# Side-chain swaps in a nanobody against a TfoX/Sxy family protein

The target is a TfoX/Sxy family protein from Pseudomonadota, or possibly one domain of it. The binder is a 119-residue nanobody.

Target sequence: MRSALASRKGIVEKKMFGGYCWMLNGNMLCGVEVGRFMFRVGPTLEPAALARPGASPMDITGRPMRGFVWVSAPNALGADLDRWIDLASEYVGALPSK

Starting nanobody: QVQLVESGGGLVQAGGSLRLSCAASGYTSSLEGMGWYRQAPGKERELVAGINDLFGRIYYADSVKGRFTISRDNAKNTVYLQMNSLKPEDTAVYYCAAQGFIDGFNRYWGQGTQVTVSS

Modelled complex:
Amino acid sequence: MRSALASRKGIVEKKMFGGYCWMLNGNMLCGVEVGRFMFRVGPTLEPAALARPGASPMDITGRPMRGFVWVSAPNALGADLDRWIDLASEYVGALPSK
Amino acid sequence: QVQLVESGGGLVQAGGSLRLSCAASGYTSSLEGMGWYRQAPGKERELVAGINDLFGRIYYADSVKGRFTISRDNAKNTVYLQMNSLKPEDTAVYYCAAQGFIDGFNRYWGQGTQVTVSS
């Protein structure tokens, strides 16, 4: 994840309890935990994102997190990781800076 | 503005138990992280335990594993720290902390509650 984000502007890494997340211009872009990644793709792109291999809906304690997807680690390696980051950047990059 | 109100601190003998509570109010954005830090006199503030609702993770400092349990109620606006088998080394001011991650990185602190463990 860090290597894939190294050349991108406006990225700030934040340490969280039990993982890491990356902010694009102050908005959450993506995150990592053991065995899976999280990507913020937005509500419009979420259906297409969920159709990709290894993607699943994200929820917090039974509350759906619309516009967020989990991707299993094997399905987000190498070029697949860059494609996921690009998809999330399309949505998050259009958000107002924070 | 976000306000964090701690309660449950006090004086307890070694081997005893206390339960700290922290209620959050006044927030307008989600608070995905809540947890507890502590600071003993002359020492740096250290993370004790935290809940990350975004990833569904709970973290504990090694010094408290097996003795302390962090939990958050169904309303997600109150976090608890159950402290068992207390030691004099646990003596500190305990601070509630909350973090919002999704729309900016915001960290908020409570005023602190004193925990004193006597031998």

The site spans several target strands and loops. It includes the stretch from K14 to G19, a hydrophobic surface around M28, M38, M58 and F68, and charged residues such as E33, R40 and R63. Numbering is sequential along each chain, with no antibody scheme applied.

All structures and binding effects here are computed, and none has been measured in a laboratory. Each design swaps binder residues in the parent sequence, meaning the best one so far, and is compared with it.

## Design 1: L54M and R107E

The predicted verdict on L54M with R107E is improved binding. In CDR2, L54 rests against target M16, M28 and M58. Methionine gives up M16 but adds M38, M65 and F68, plausibly because its flexible chain reaches further across this hydrophobic surface. In CDR3, R107 has no lasting contact, while E107 grazes target K15.

Elsewhere, binder Q99 gains a hydrogen bond to the target's F17 backbone, and binder F55 loses target M38. Credit cannot be divided between the swaps, and both enter the parent sequence.

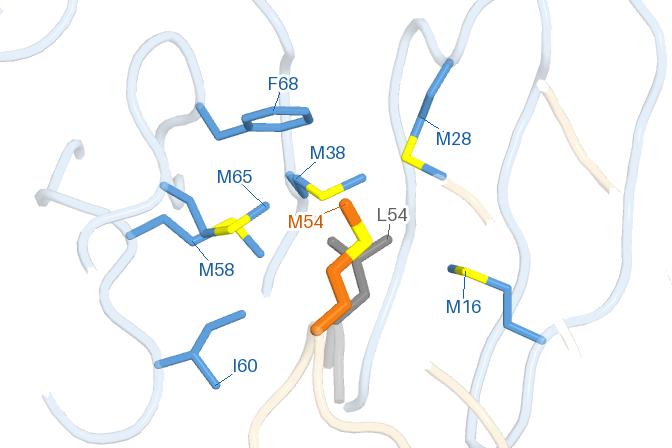
L54M among target M16, M28, M38, M58, I60, M65 and F68, with the old side chain gray, the new one orange and target residues blue. These views use one predicted model apiece and draw its polar contacts as dashes; the text follows the consensus of the predictions, so the two can differ.

## Design 2: I51M

Under I51M, predicted affinity holds steady. Isoleucine and methionine at this CDR2 position both merely brush target F17, so the exchange probably matters little to the interface. The parent sequence keeps I51.

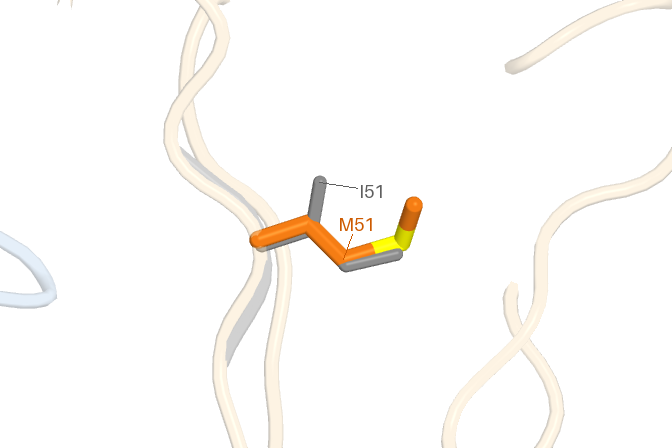
I51M, with no target residue near enough to draw.

## Design 3: G35I and F105D

A quick pass on G35I with F105D suggests a large loss of predicted binding. In the parent, G35 of CDR1 just reaches target F17, and F105 of CDR3 lies against target K14, C21 and M23. The variant yields no reliable bound structure. Isoleucine could crowd its surroundings, and aspartate removes a broad nonpolar face, but their effects cannot be separated. Neither is kept.

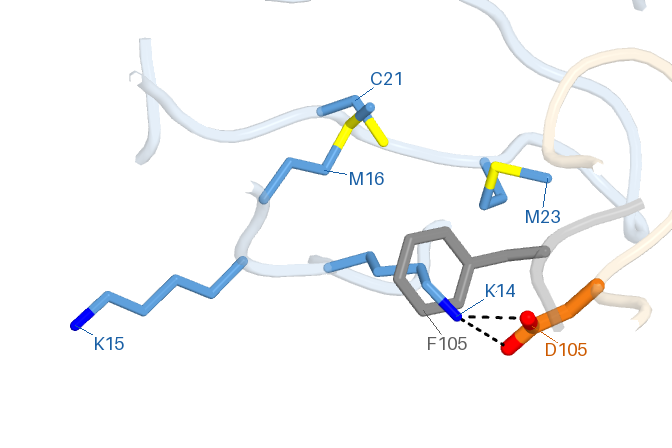
F105D beside target K14, K15, M16, C21 and M23.

## Design 4: F105E

With F105E, predicted binding moves sharply downward. The ring that covers target K14, C21 and M23 is gone, and the complex cannot be modelled with confidence. A carboxylate might seem a good partner for K14, but this patch apparently needs nonpolar cover, which a lysine's hydrocarbon stem can also accept. F105 stays.

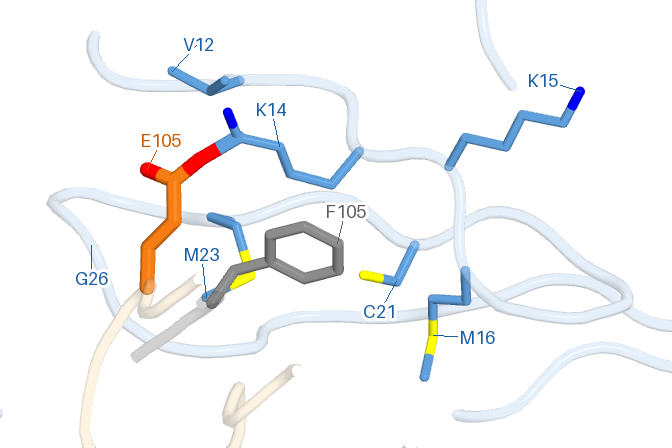
F105E near target V12, K14, K15, M16, C21, M23 and G26.

## Design 5: M54Q

The computed binding verdict for M54Q is much worse. M54 nestles among target M28, M38, M58, M65 and F68, whereas glutamine gives no trustworthy complex. The two side chains are similar in length, so the likely problem is a polar amide in a greasy site that accepts both leucine and methionine. M54 stays.

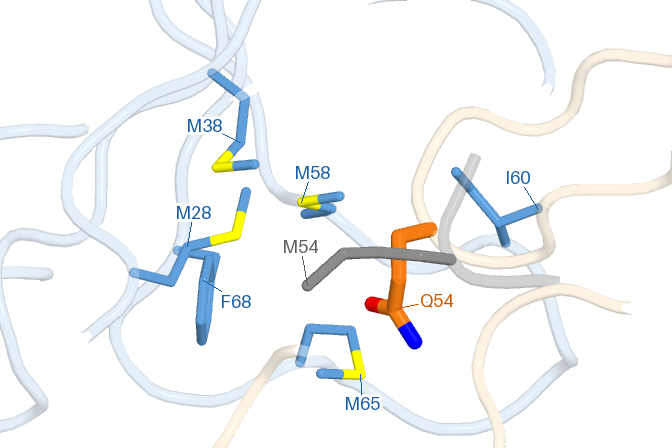
M54Q among target M28, M38, M58, I60, M65 and F68.

## Design 6: F101Y

For the F101Y variant, we'd expect stronger binding than the parent's. F101 in CDR3 leans on target M16 and M28. Tyrosine preserves those contacts and adds a hydrogen bond to the target's F17 backbone. The gain probably comes from adding a polar anchor without sacrificing the ring. Y101 joins the parent sequence.

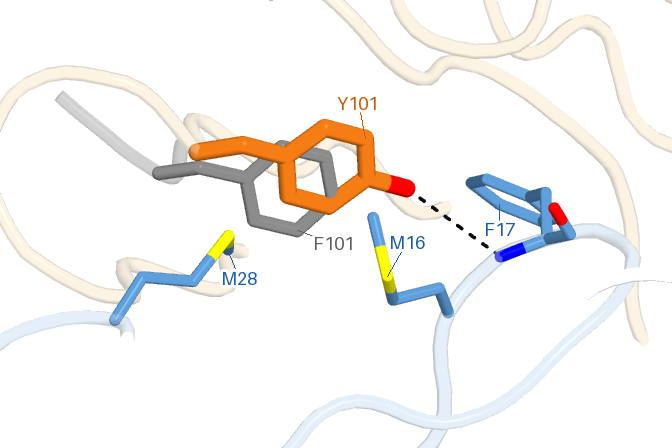
F101Y beside target M16, F17 and M28.

## Design 7: F105Y

The predicted verdict on F105Y is essentially unchanged binding. Tyrosine retains phenylalanine's contacts with target K14, C21 and M23, and also touches K15 and hydrogen bonds to its backbone. Binder Q99, however, loses its own bond to that backbone, so the changes may cancel. Either ring seems to serve, and the parent keeps F105.

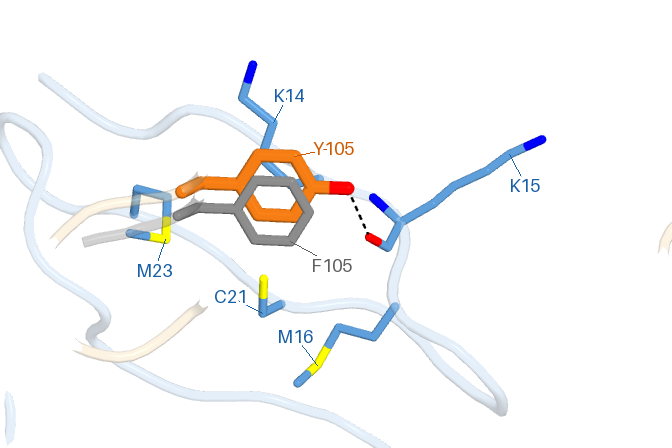
F105Y beside target K14, K15, M16, C21 and M23.

## Design 8: S30R

Under S30R, modelled affinity stays about level. Neither serine nor arginine at this CDR1 position keeps in touch with the target, so the added charge probably has no partner. Binder F105 picks up target K15 without evident benefit. S30 stays.

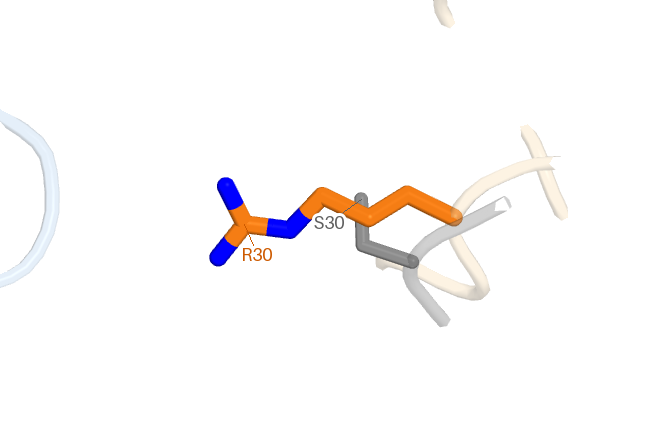
S30R, with no target residue close enough to show.

## Design 9: D53M

On a quick pass, D53M seems to hurt predicted binding. Both side chains only skim target I60 from CDR2, so methionine finds no new hydrophobic grip.

In CDR3, binder I102 gains backbone hydrogen bonds with target M28 and R40 and a contact with F68. Binder Q99 loses its bonds to the target's K15 and F17 backbones, and binder D103 loses a salt bridge to target K98. These mixed changes leave the decline unexplained. D53 stays.

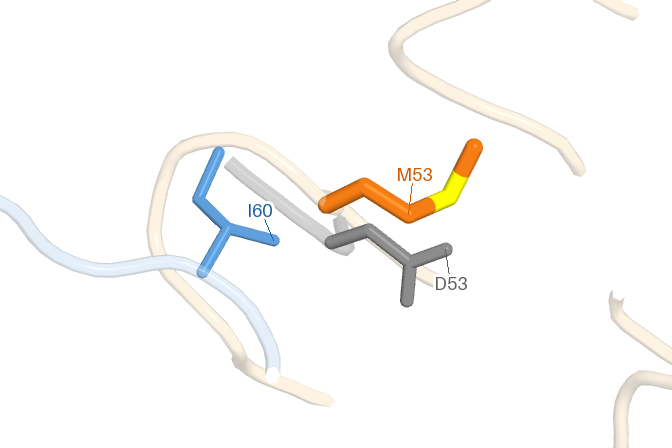
D53M next to target I60.

## Design 10: I51V and Y101M

For I51V with Y101M, the predicted direction of binding is steeply downward. V51, like isoleucine, only brushes target F17. M101 still meets target M16 and M28 but lacks tyrosine's ring and its bond to the F17 backbone. Binder F105 loses target C21, while binder I102 gains target F68 and a backbone bond to R40.

The lost ring and hydrogen bond are plausible causes, but valine is not tested alone and may contribute. Both swaps are dropped.

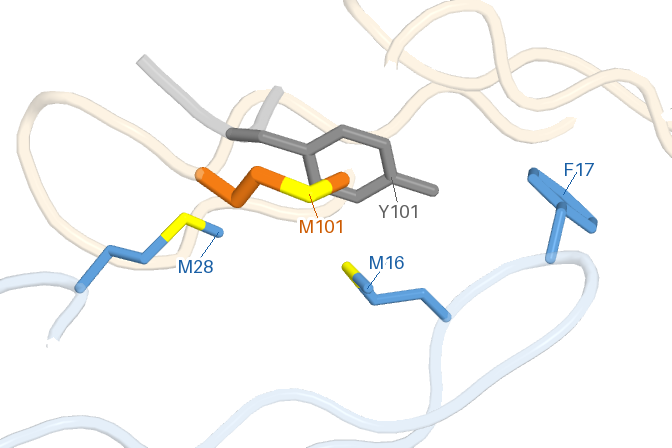
Y101M beside target M16, F17 and M28.

## Design 11: Y59H

The modelled binding verdict for Y59H is worse. Y59 in CDR2 lies against target F17 and G18 and hydrogen bonds to target E33. Histidine retains only G18, probably because it is too short to span the loop and reach the carboxylate. Y59 stays.

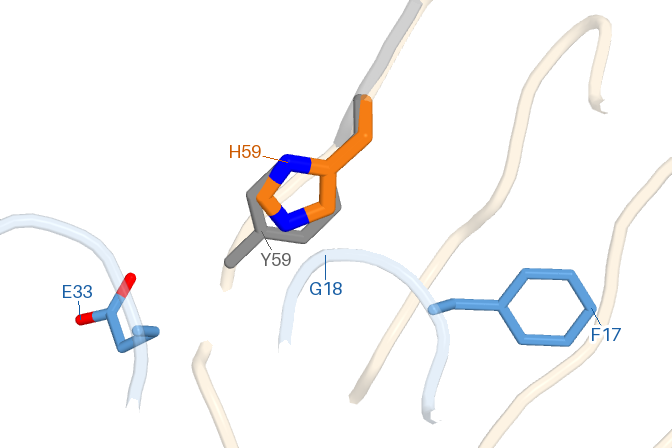
Y59H near target F17, G18 and E33.

## Design 12: I51M

For I51M, now alongside Y101, we'd expect binding on par with the parent's. Both residues again have only a glancing contact with target F17, and binder F105 adds target K15. Methionine seems tolerated without offering anything, so I51 stays.

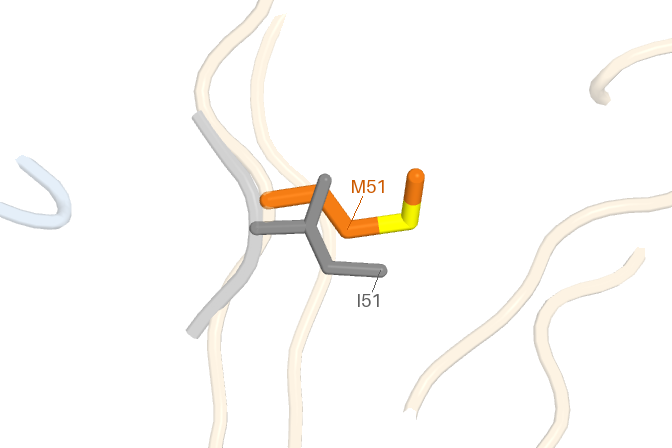
I51M, with no target residue within drawing range.

## Design 13: E107I

The predicted verdict on E107I is improved binding. E107 grazes target K15, while isoleucine makes no persistent contact. Binder F55 gains target G19, and binder I102 gains backbone bonds with target M28 and R40. Binder Q99 loses its bonds to the target's K15 and F17 backbones, and binder D103 loses its bridge to target K98.

Much the same rearrangement accompanies the decline with D53M, so the contacts do not explain this gain. An indirect effect on CDR3 shape is possible. I107 joins the parent sequence.

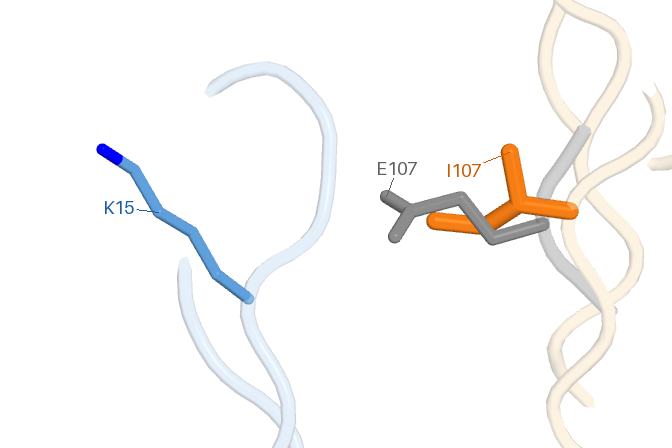
E107I near target K15.

## Design 14: G33L and D103T

Under G33L with D103T, predicted affinity goes far down. In the parent, G33 of CDR1 sits at the edge of target F17, and D103 of CDR3 forms a salt bridge with target R40. No dependable binding arrangement emerges for the variant. Leucine may not fit, and threonine cannot supply the charge, so either or both could be responsible. Neither is kept.

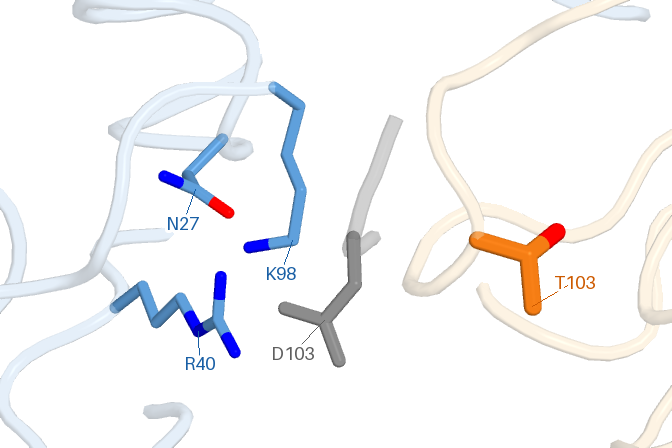
D103T, laid onto the earlier design's pose, near target N27, R40 and K98.

## Design 15: G50F

A quick pass on G50F points to much weaker predicted binding. G50 in CDR2 has only slight contact with target F17, and with phenylalanine the binder cannot be placed reliably. Glycine probably leaves room for the target's ring, which a bulky side chain would take away. G50 stays.

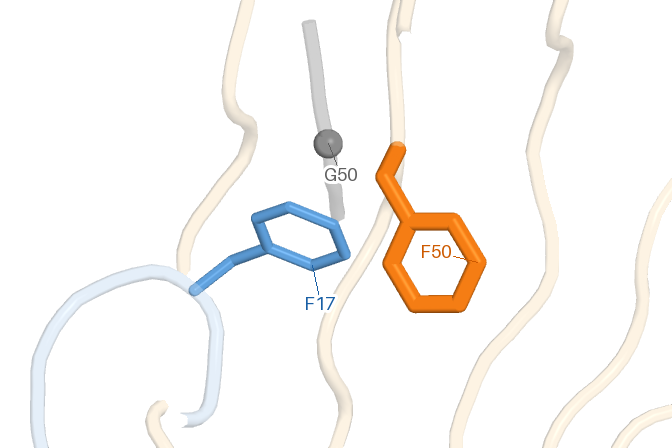
G50F next to target F17.

## Design 16: F55L

With F55L, computed binding moves downward. F55 in CDR2 contacts target M16, G18, G19, E33 and W70. Leucine loses both glycines, suggesting that a flat ring fits better against their exposed backbone.

Binder Y59 also loses target F17 and its bond to E33. Binder D53 gains target I60, and binder R57 no longer sits near the like charge of target R36, but these changes apparently fail to compensate. F55 stays.

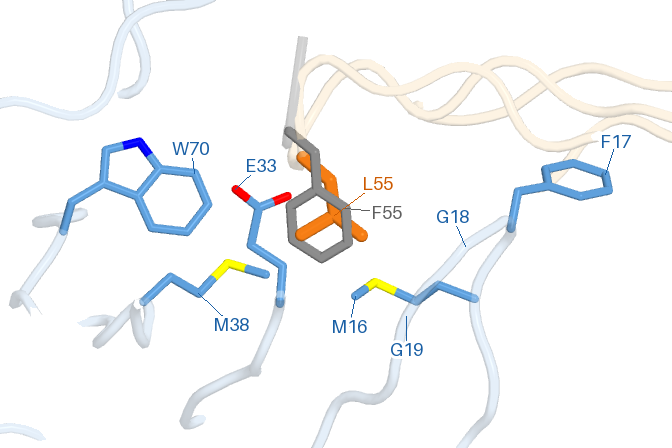
F55L among target M16, F17, G18, G19, E33, M38 and W70.

## Design 17: E32N

The computed binding verdict for E32N is far worse. E32 in CDR1 lies along target R63 and forms a salt bridge with it, whereas asparagine yields no credible complex. It is both shorter and neutral, so lost reach and lost charge may each matter. E32 stays.

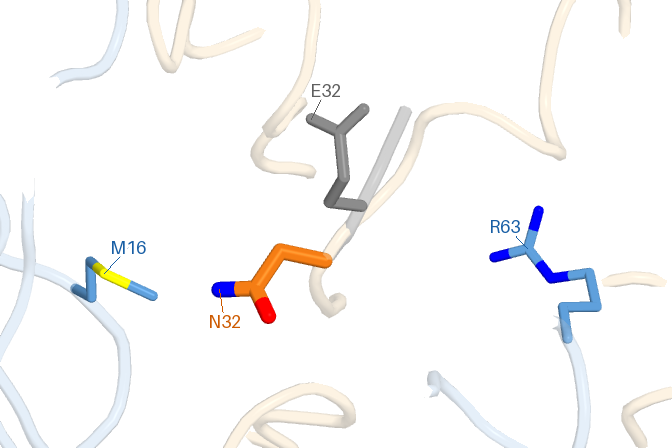
E32N near target M16 and R63.

## The final design and what the target wants

The best sequence overall is design 13, which differs from the start by L54M, F101Y and R107I. Its interface is modelled with confidence, and it is predicted to bind far better than the starting nanobody.

Final nanobody: QVQLVESGGGLVQAGGSLRLSCAASGYTSSLEGMGWYRQAPGKERELVAGINDMFGRIYYADSVKGRFTISRDNAKNTVYLQMNSLKPEDTAVYYCAAQGYIDGFNIYWGQGTQVTVSS

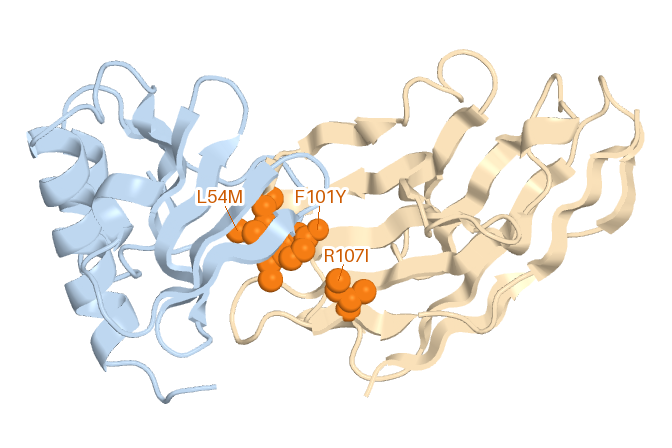
The final complex, with the target pale blue, the binder pale orange and side chains that differ from the start as orange spheres.

The predictions favor hydrophobic cover of the target's methionine-rich surface. Binder position 54 suits a flexible nonpolar chain against target M28, M38, M58, M65 and F68. Position 55 prefers phenylalanine to leucine, and position 105 accepts phenylalanine or tyrosine over target K14, C21 and M23.

Around target F17, they favor binder Y101 bonding to its backbone and binder Y59 reaching across to target E33. Binder Y37, L47, N52 and Q99 also contact F17 in the final model, though none is varied.

Charge appears most useful where it has a partner, as with binder E32 and target R63. The bridges from binder D103 to target R40 and binder R57 to target E33 are present but not tested alone. The backbones of binder I102 and G104 also bond to those of target M28 and G26.

The predictions favor isoleucine over glutamate at binder position 107 and aspartate over methionine at 53, for unclear reasons, while S30R and I51M make little difference. They argue against a polar amide at 54, an acid at 105, asparagine at 32 and bulk at 50. Glycines 33 and 35 are prudently left small, although that evidence comes only from paired swaps.